Q: The target is a DUF6429 domain-containing protein from Pseudomonadota: MEIDKEKVDEAVLALLHLTLHDEGRAWKSFDWETLNRLHEKGLIQSPVSKAKSVVFTDKGLKESERLLHQLFAKQL

The starting antibody Fv, numbered sequentially along each chain, is: VH: QVQLQQSGPRLVRPSQTLSLTCAISGDSVSSIALVWSWIRQSPSRGLEWLGRTSQTLTLRNKYAVSVESRITVNPDTSRNQFTLQLNSVTPEDTALYYCARINLNGPLYGALDYWGQGTLVTVSS VL: QSALTQPASVSGSPGQSITISCTGTSSVDIGDKYVHWYQQHPDKAPKVLLYEDSKRPSGVSSRFSGSKSGNTASLTISGLQAEDQADYHCQSFDSSSRRVFGGGTKLTVL

A: All the structures and binding changes here come from computation, not measurement.

Q: With H: and L: marking the antibody's heavy and light chains, and target residues unprefixed, what do H:Q55Y, H:I102Y and L:K33R do together?

A: H:Gln55 grazes Glu65, H:Ile102 grazes Glu23, and L:Lys33 forms a salt bridge with Asp22. The variant is a far poorer predicted binder than the start, which remains the incumbent, or best design so far. No reliable pose emerges. All three side chains grow, so crowding is possible, but none can be singled out.

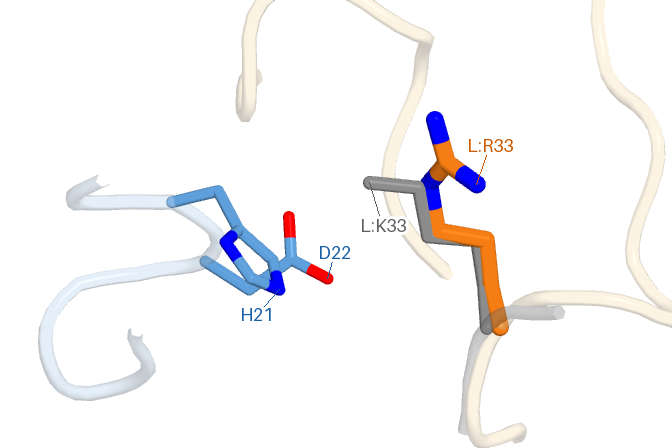
L:K33R overlaid on the earlier pose near His21 and Asp22, with the old side chain gray, the new one orange and target residues blue. Dashes in these pictures mark polar contacts in a single prediction; the text counts only contacts that most of the models share.

Q: What about H:I32K, H:L59N and L:Y34I?

A: H:Ile32 rests against Asp58 and Lys62, H:Leu59 against Leu20 and Glu23, and L:Tyr34 against Arg25. Replacing them gives a much poorer predicted binder. It cannot be placed with confidence, perhaps because several packing surfaces change at once.

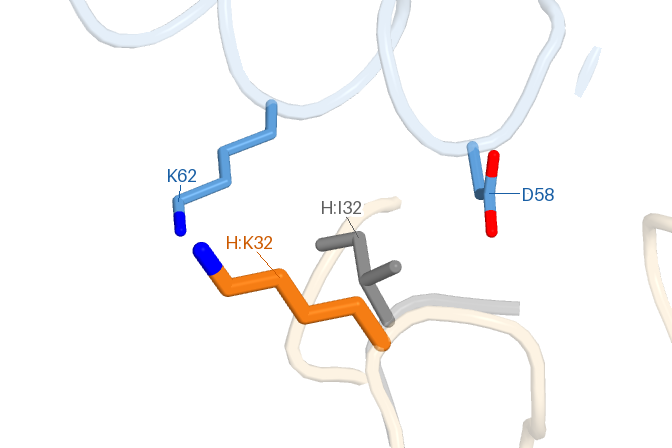
H:I32K overlaid on the earlier pose, with Asp58 and Lys62.

Q: How does H:V35Y fare alone?

A: H:Val35, in CDR-H1, only brushes Glu23. Tyrosine here makes a far poorer predicted binder. Its pose is uncertain, so it is only an inference that the ring is too bulky.

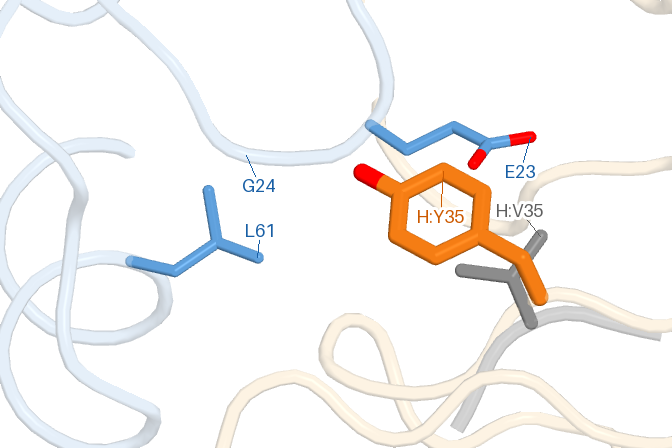
H:V35Y with Glu23, Gly24 and Leu61.

Q: And H:N105V?

A: H:Asn105, in CDR-H3, lies against Asp58 and hydrogen-bonds to it. This variant is a better predicted binder and becomes the incumbent. Valine packs against Thr57, Asp58 and Leu61, and neighboring H:Leu104 also reaches Leu61, though H:Thr56 lets go of it. A compact nonpolar group probably suits this patch, where a target loop meets a helix, better than an amide that must shed water to bind.

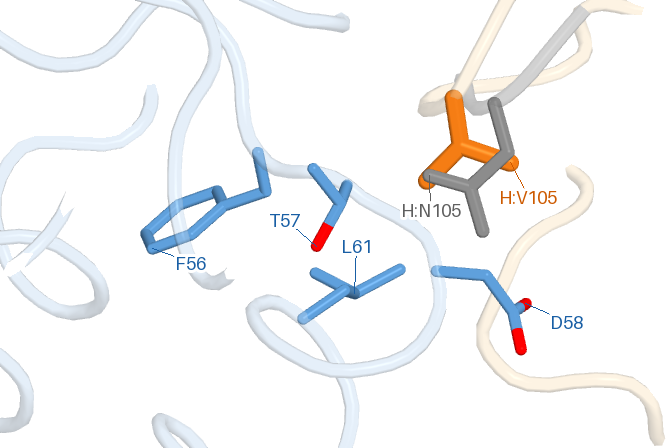
H:N105V with Phe56, Thr57, Asp58 and Leu61, the old binder overlaid on the new pose.

Q: What comes of adding H:I32N, H:S37G and L:Y34W?

A: H:Ile32 now touches Leu61 and Lys62, H:Ser37 scarcely meets Glu23, and L:Tyr34 leans on Arg25. The result is a far poorer predicted binder than the incumbent. With no dependable pose, the effects of lost hydrophobic surface, a more flexible backbone and a larger ring cannot be separated.

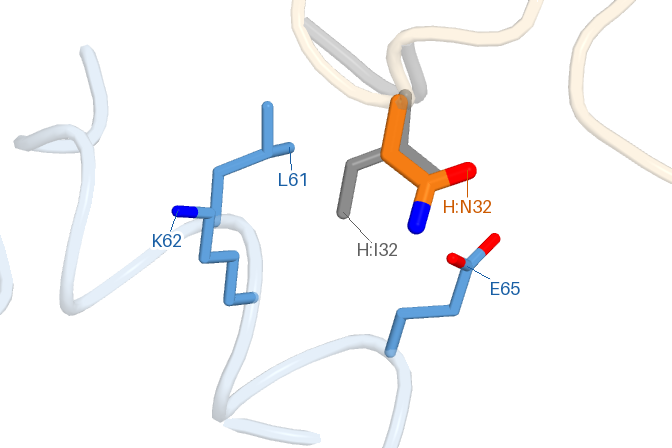
H:I32N overlaid on the earlier pose, with Leu61, Lys62 and Glu65.

Q: What happens with H:V105Y and L:S97D?

A: H:Val105 covers Thr57, Asp58 and Leu61, while L:Ser97 hydrogen-bonds to the backbone and side chain of Asp22. The pair yields a much poorer predicted binder. Tyrosine spreads from Val55 to Asp58 and bonds to the target backbone, but leaves Leu61. Aspartate bonds to the backbone of Asp22 and Glu23, yet brings its negative charge close to that of Asp22. Lost nonpolar packing and repulsion may both contribute.

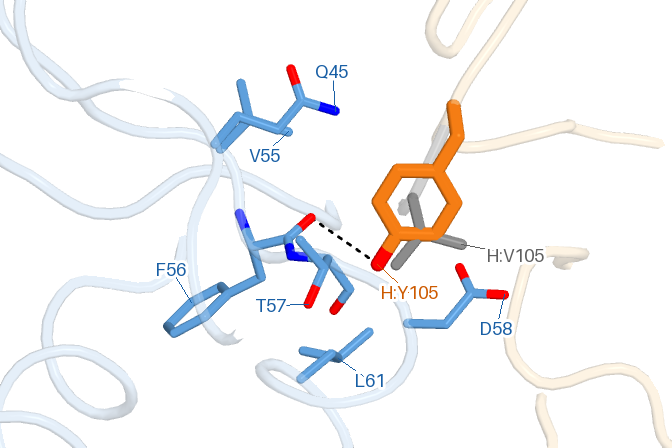
H:V105Y with Gln45, Val55, Phe56, Thr57, Asp58 and Leu61.

Q: How about H:T58S with L:K33H?

A: H:Thr58, in CDR-H2, sits against His17 and Leu18 and bonds to the His17 backbone. L:Lys33 pairs with Asp22. Together the substitutions give a better predicted binder, and both are carried forward. Serine keeps those contacts and adds a hydrogen bond to the His17 side chain, while H:Leu57 gains Leu68. Histidine trades the Asp22 salt bridge for a hydrogen bond, and L:Asp32 loses its bridge to Lys52. The smaller serine may let its loop settle against the helices, but either substitution could be responsible.

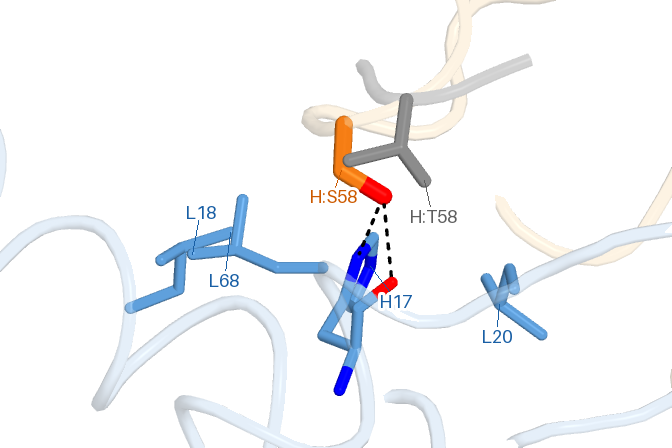
H:T58S with His17, Leu18, Leu20 and Leu68.

Q: What does H:V105Y do by itself?

A: The valine still contacts Thr57, Asp58 and Leu61. With tyrosine, the design is a poorer predicted binder. The new residue meets Phe56, Thr57 and Asp58 and bonds to the Phe56 backbone, but again misses Leu61, and H:Leu57 slips off Leu68 and His69. An extra hydrogen bond apparently does not repay the lost packing.

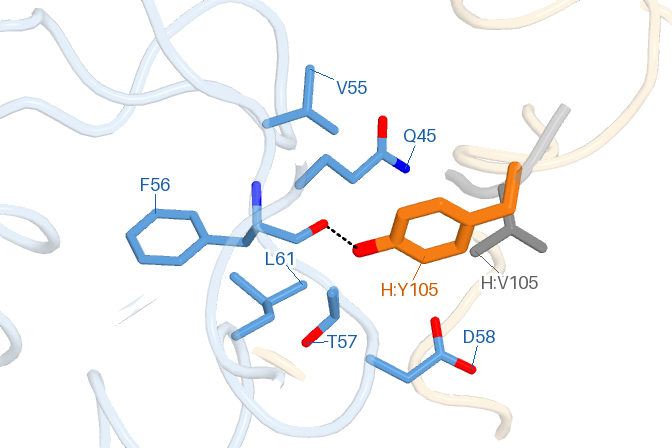
H:V105Y with Gln45, Val55 through Asp58, and Leu61, the old binder overlaid on the new pose.

Q: And L:F93N?

A: L:Phe93, in CDR-L3, lies against Asp22. This single substitution produces a far poorer predicted binder. Asparagine still touches Asp22, while H:Ile102 loses Glu23 and H:Leu57 loses His69. Those shifts hardly explain so large a drop. The ring may support the antibody's own structure around the target loop.

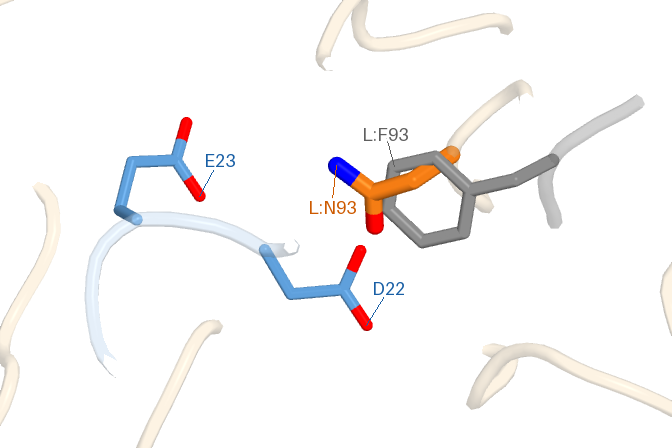
L:F93N with Asp22 and Glu23.

Q: What of the trial combining H:Y109F, L:H33K and L:F93K?

A: H:Tyr109 touches Val55, L:His33 hydrogen-bonds to Asp22, and L:Phe93 rests on that same aspartate. A much poorer predicted binder results. H:Phe109 keeps Val55, L:Lys33 finds no steady partner, and L:Lys93 forms a salt bridge with Asp22. H:Arg52 switches its own bridge from Glu23 to Asp22. The charge network seems disturbed, though no single cause is isolated.

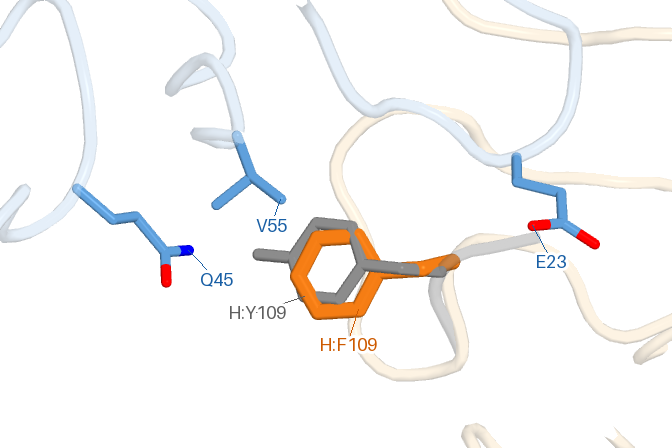
H:Y109F with Glu23, Gln45 and Val55.

Q: How do H:I102S, H:P107D and H:Y109V fare?

A: All lie in CDR-H3, where H:Ile102 touches Glu23, H:Pro107 has no consistent target contact, and H:Tyr109 touches Val55. The combination is a better predicted binder and takes over as the incumbent. Serine hydrogen-bonds to Glu23, aspartate has no steady contact either, and valine meets Gly24 and Val55. H:Leu104 also reaches Gly24, and H:Gly110 gains a backbone-to-backbone hydrogen bond with Glu23. Smaller side chains may let the two loops fit more closely, but the credit belongs to the set.

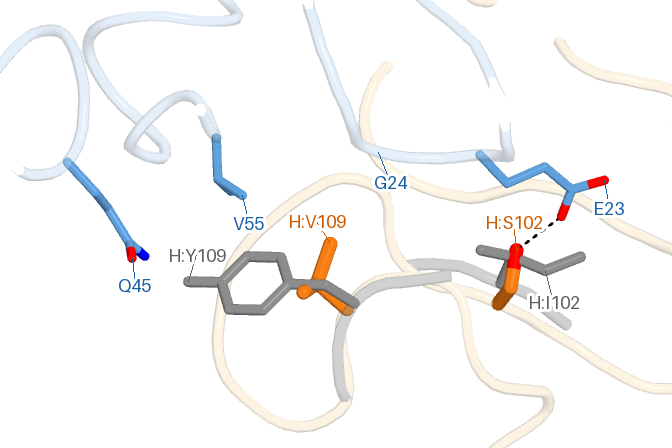
H:Y109V and H:I102S with Glu23, Gly24, Gln45 and Val55.

Q: What follows from H:S102I with H:V105G?

A: H:Ser102 bonds to Glu23, and H:Val105 now spans Phe56, Thr57, Asp58 and Leu61. Changing both makes a poorer predicted binder. Each new residue only skims the target. H:Gly106 gains a backbone bond with Phe56, while H:Gly110 loses its bond with Glu23. Glycine plausibly leaves the Leu61 patch underfilled.

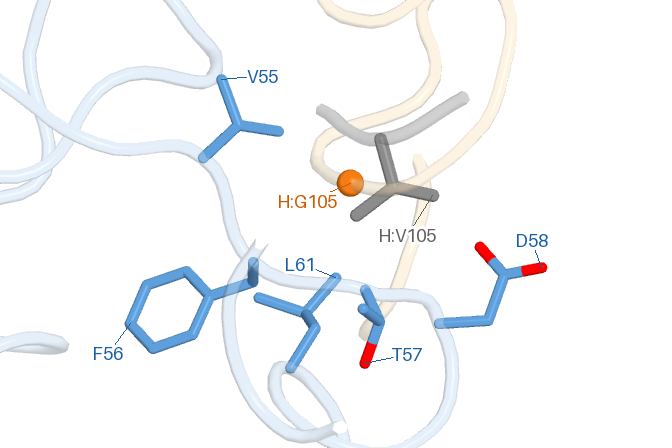
H:V105G with Val55, Phe56, Thr57, Asp58 and Leu61.

Q: And H:S102I alone?

A: This removes the serine's hydrogen bond to Glu23. The variant is about as good a predicted binder as the incumbent, which stays. Isoleucine makes little contact with Glu23, the H:Gly110 bond disappears, and H:Leu104 leaves Gly24. Those contacts therefore seem dispensable, which points to H:V105G as the likely cost in the previous trial.

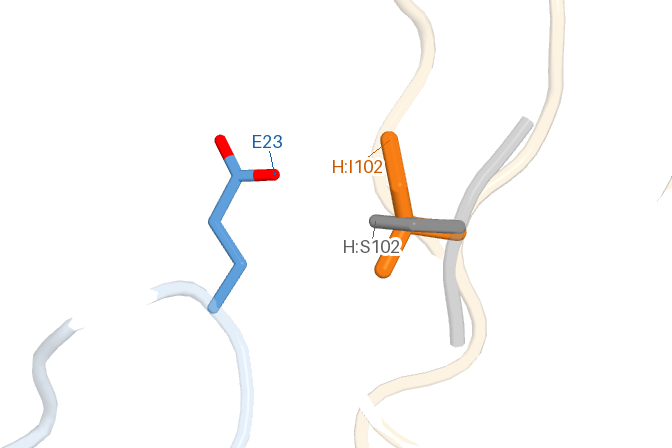
H:S102I with Glu23.

Q: What does L:F93K do without other substitutions?

A: The phenylalanine still rests on Asp22. Lysine leaves the design a far poorer predicted binder. It touches Asp22 and forms a salt bridge with Glu23, but L:Ser97 and H:Gly110 lose their bonds to that loop's backbone. Since asparagine also fares badly here, the position probably needs a bulky nonpolar group more than a complementary charge.

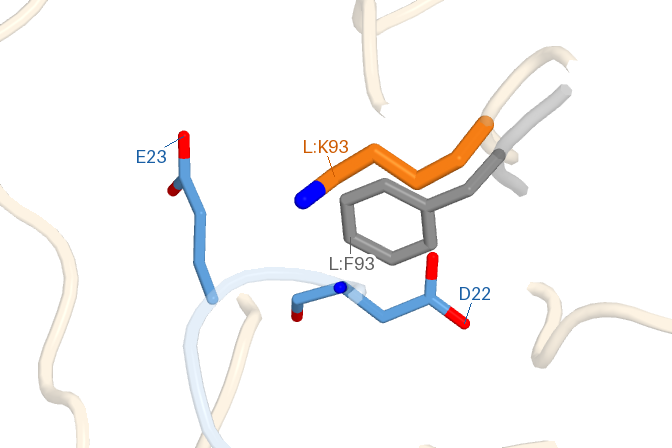
L:F93K with Asp22 and Glu23.

Q: How about H:I32V, H:L59V and H:V105Y?

A: H:Ile32 contacts Lys62 and Glu65, H:Leu59 grazes Leu20, and H:Val105 covers Phe56 through Asp58 plus Leu61. This trial gives a poorer predicted binder. H:Val32 keeps only Glu65, H:Val59 still grazes Leu20, and H:Tyr105 holds just Thr57 and Asp58. The tyrosine could account for the decline, given its earlier result alone, so the other two remain hard to judge.

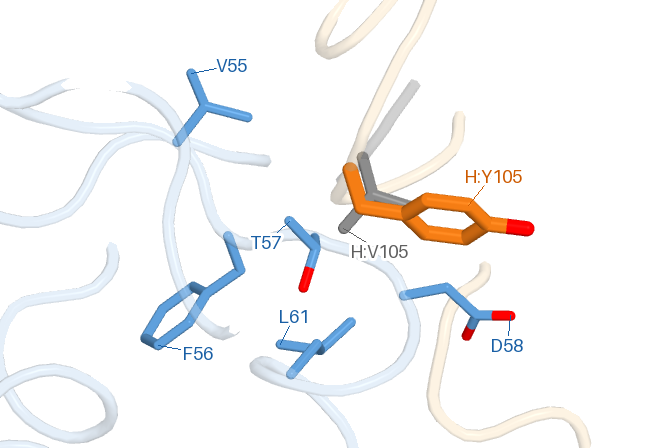
H:V105Y with Val55, Phe56, Thr57, Asp58 and Leu61.

Q: What does H:V35Y do on this incumbent?

A: H:Val35 now sits against Glu23. The tyrosine variant is again a poorer predicted binder, though by less than before. The ring keeps the Glu23 contact, but H:Leu57 loses Leu68 and H:Ser58 no longer packs against His17. Its bulk may nudge CDR-H2 away from the helices.

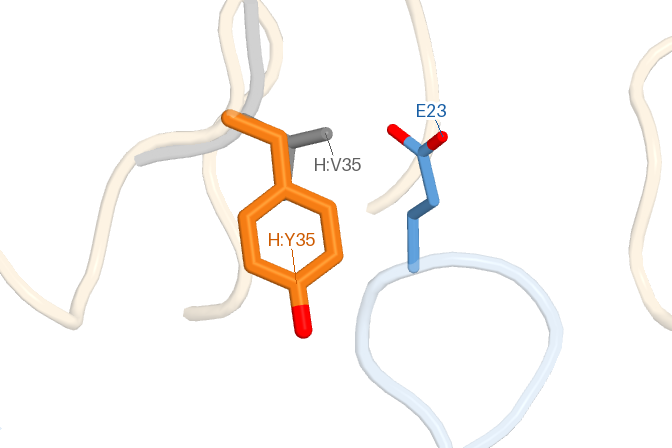
H:V35Y with Glu23.

Q: And H:N103D with H:V109L?

A: H:Asn103 lightly touches Glu23, and H:Val109 meets Gly24 and Val55. Predicted binding is essentially unchanged, so the incumbent stays. Aspartate remains marginal to the interface, leucine keeps Val55 but not Gly24, and the H:Gly110 bond is lost. This part of the loop appears to tolerate modest changes.

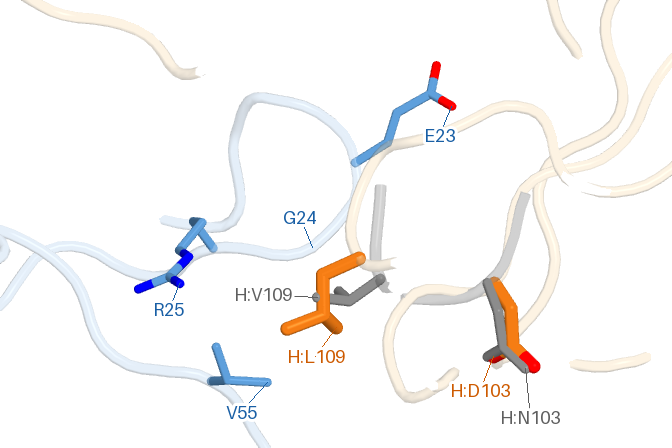
H:V109L and H:N103D with Glu23, Gly24, Arg25 and Val55.

Q: Which design ranks highest overall?

A: The one carrying H:T58S, H:I102S, H:N105V, H:P107D, H:Y109V and L:K33H. It is a far better predicted binder than the start, with a confidently modelled interface. Its sequence is: VH: QVQLQQSGPRLVRPSQTLSLTCAISGDSVSSIALVWSWIRQSPSRGLEWLGRTSQTLSLRNKYAVSVESRITVNPDTSRNQFTLQLNSVTPEDTALYYCARSNLVGDLVGALDYWGQGTLVTVSS VL: QSALTQPASVSGSPGQSITISCTGTSSVDIGDHYVHWYQQHPDKAPKVLLYEDSKRPSGVSSRFSGSKSGNTASLTISGLQAEDQADYHCQSFDSSSRRVFGGGTKLTVL

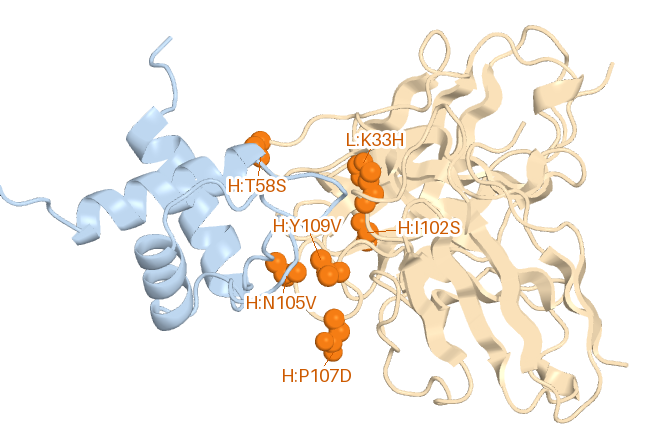
The whole final complex, with the target pale blue, the binder pale orange and side chains that differ from the start as orange spheres.

Q: What does this target want from a binder?

A: The predictions favor polar partners around the loop from Asp22 to Arg25. H:Arg52 and L:Arg99 form salt bridges with Glu23, L:His33 and L:Ser97 hydrogen-bond to Asp22, and L:Glu52 and L:Tyr34 engage Arg25. On the helices, they favor aliphatic packing from H:Ile32 and H:Leu57, with a small hydroxyl residue, H:Ser58, at His17. These roles rest on modelled contacts, since none of those positions is varied alone.

The clearest preferences are nonpolar: phenylalanine at L:93, valine at H:105 reaching Leu61, and valine over tyrosine at H:35. There is more freedom at H:102, which accepts serine or isoleucine, and apparently at H:109, which takes valine or leucine.

The predictions disfavor asparagine or lysine at L:93, tyrosine at H:35 or H:105, probably glycine at H:105, and possibly an acid at L:97 beside Asp22. A new hydrogen bond or salt bridge is not expected to make up for losing a nonpolar side chain that fits well.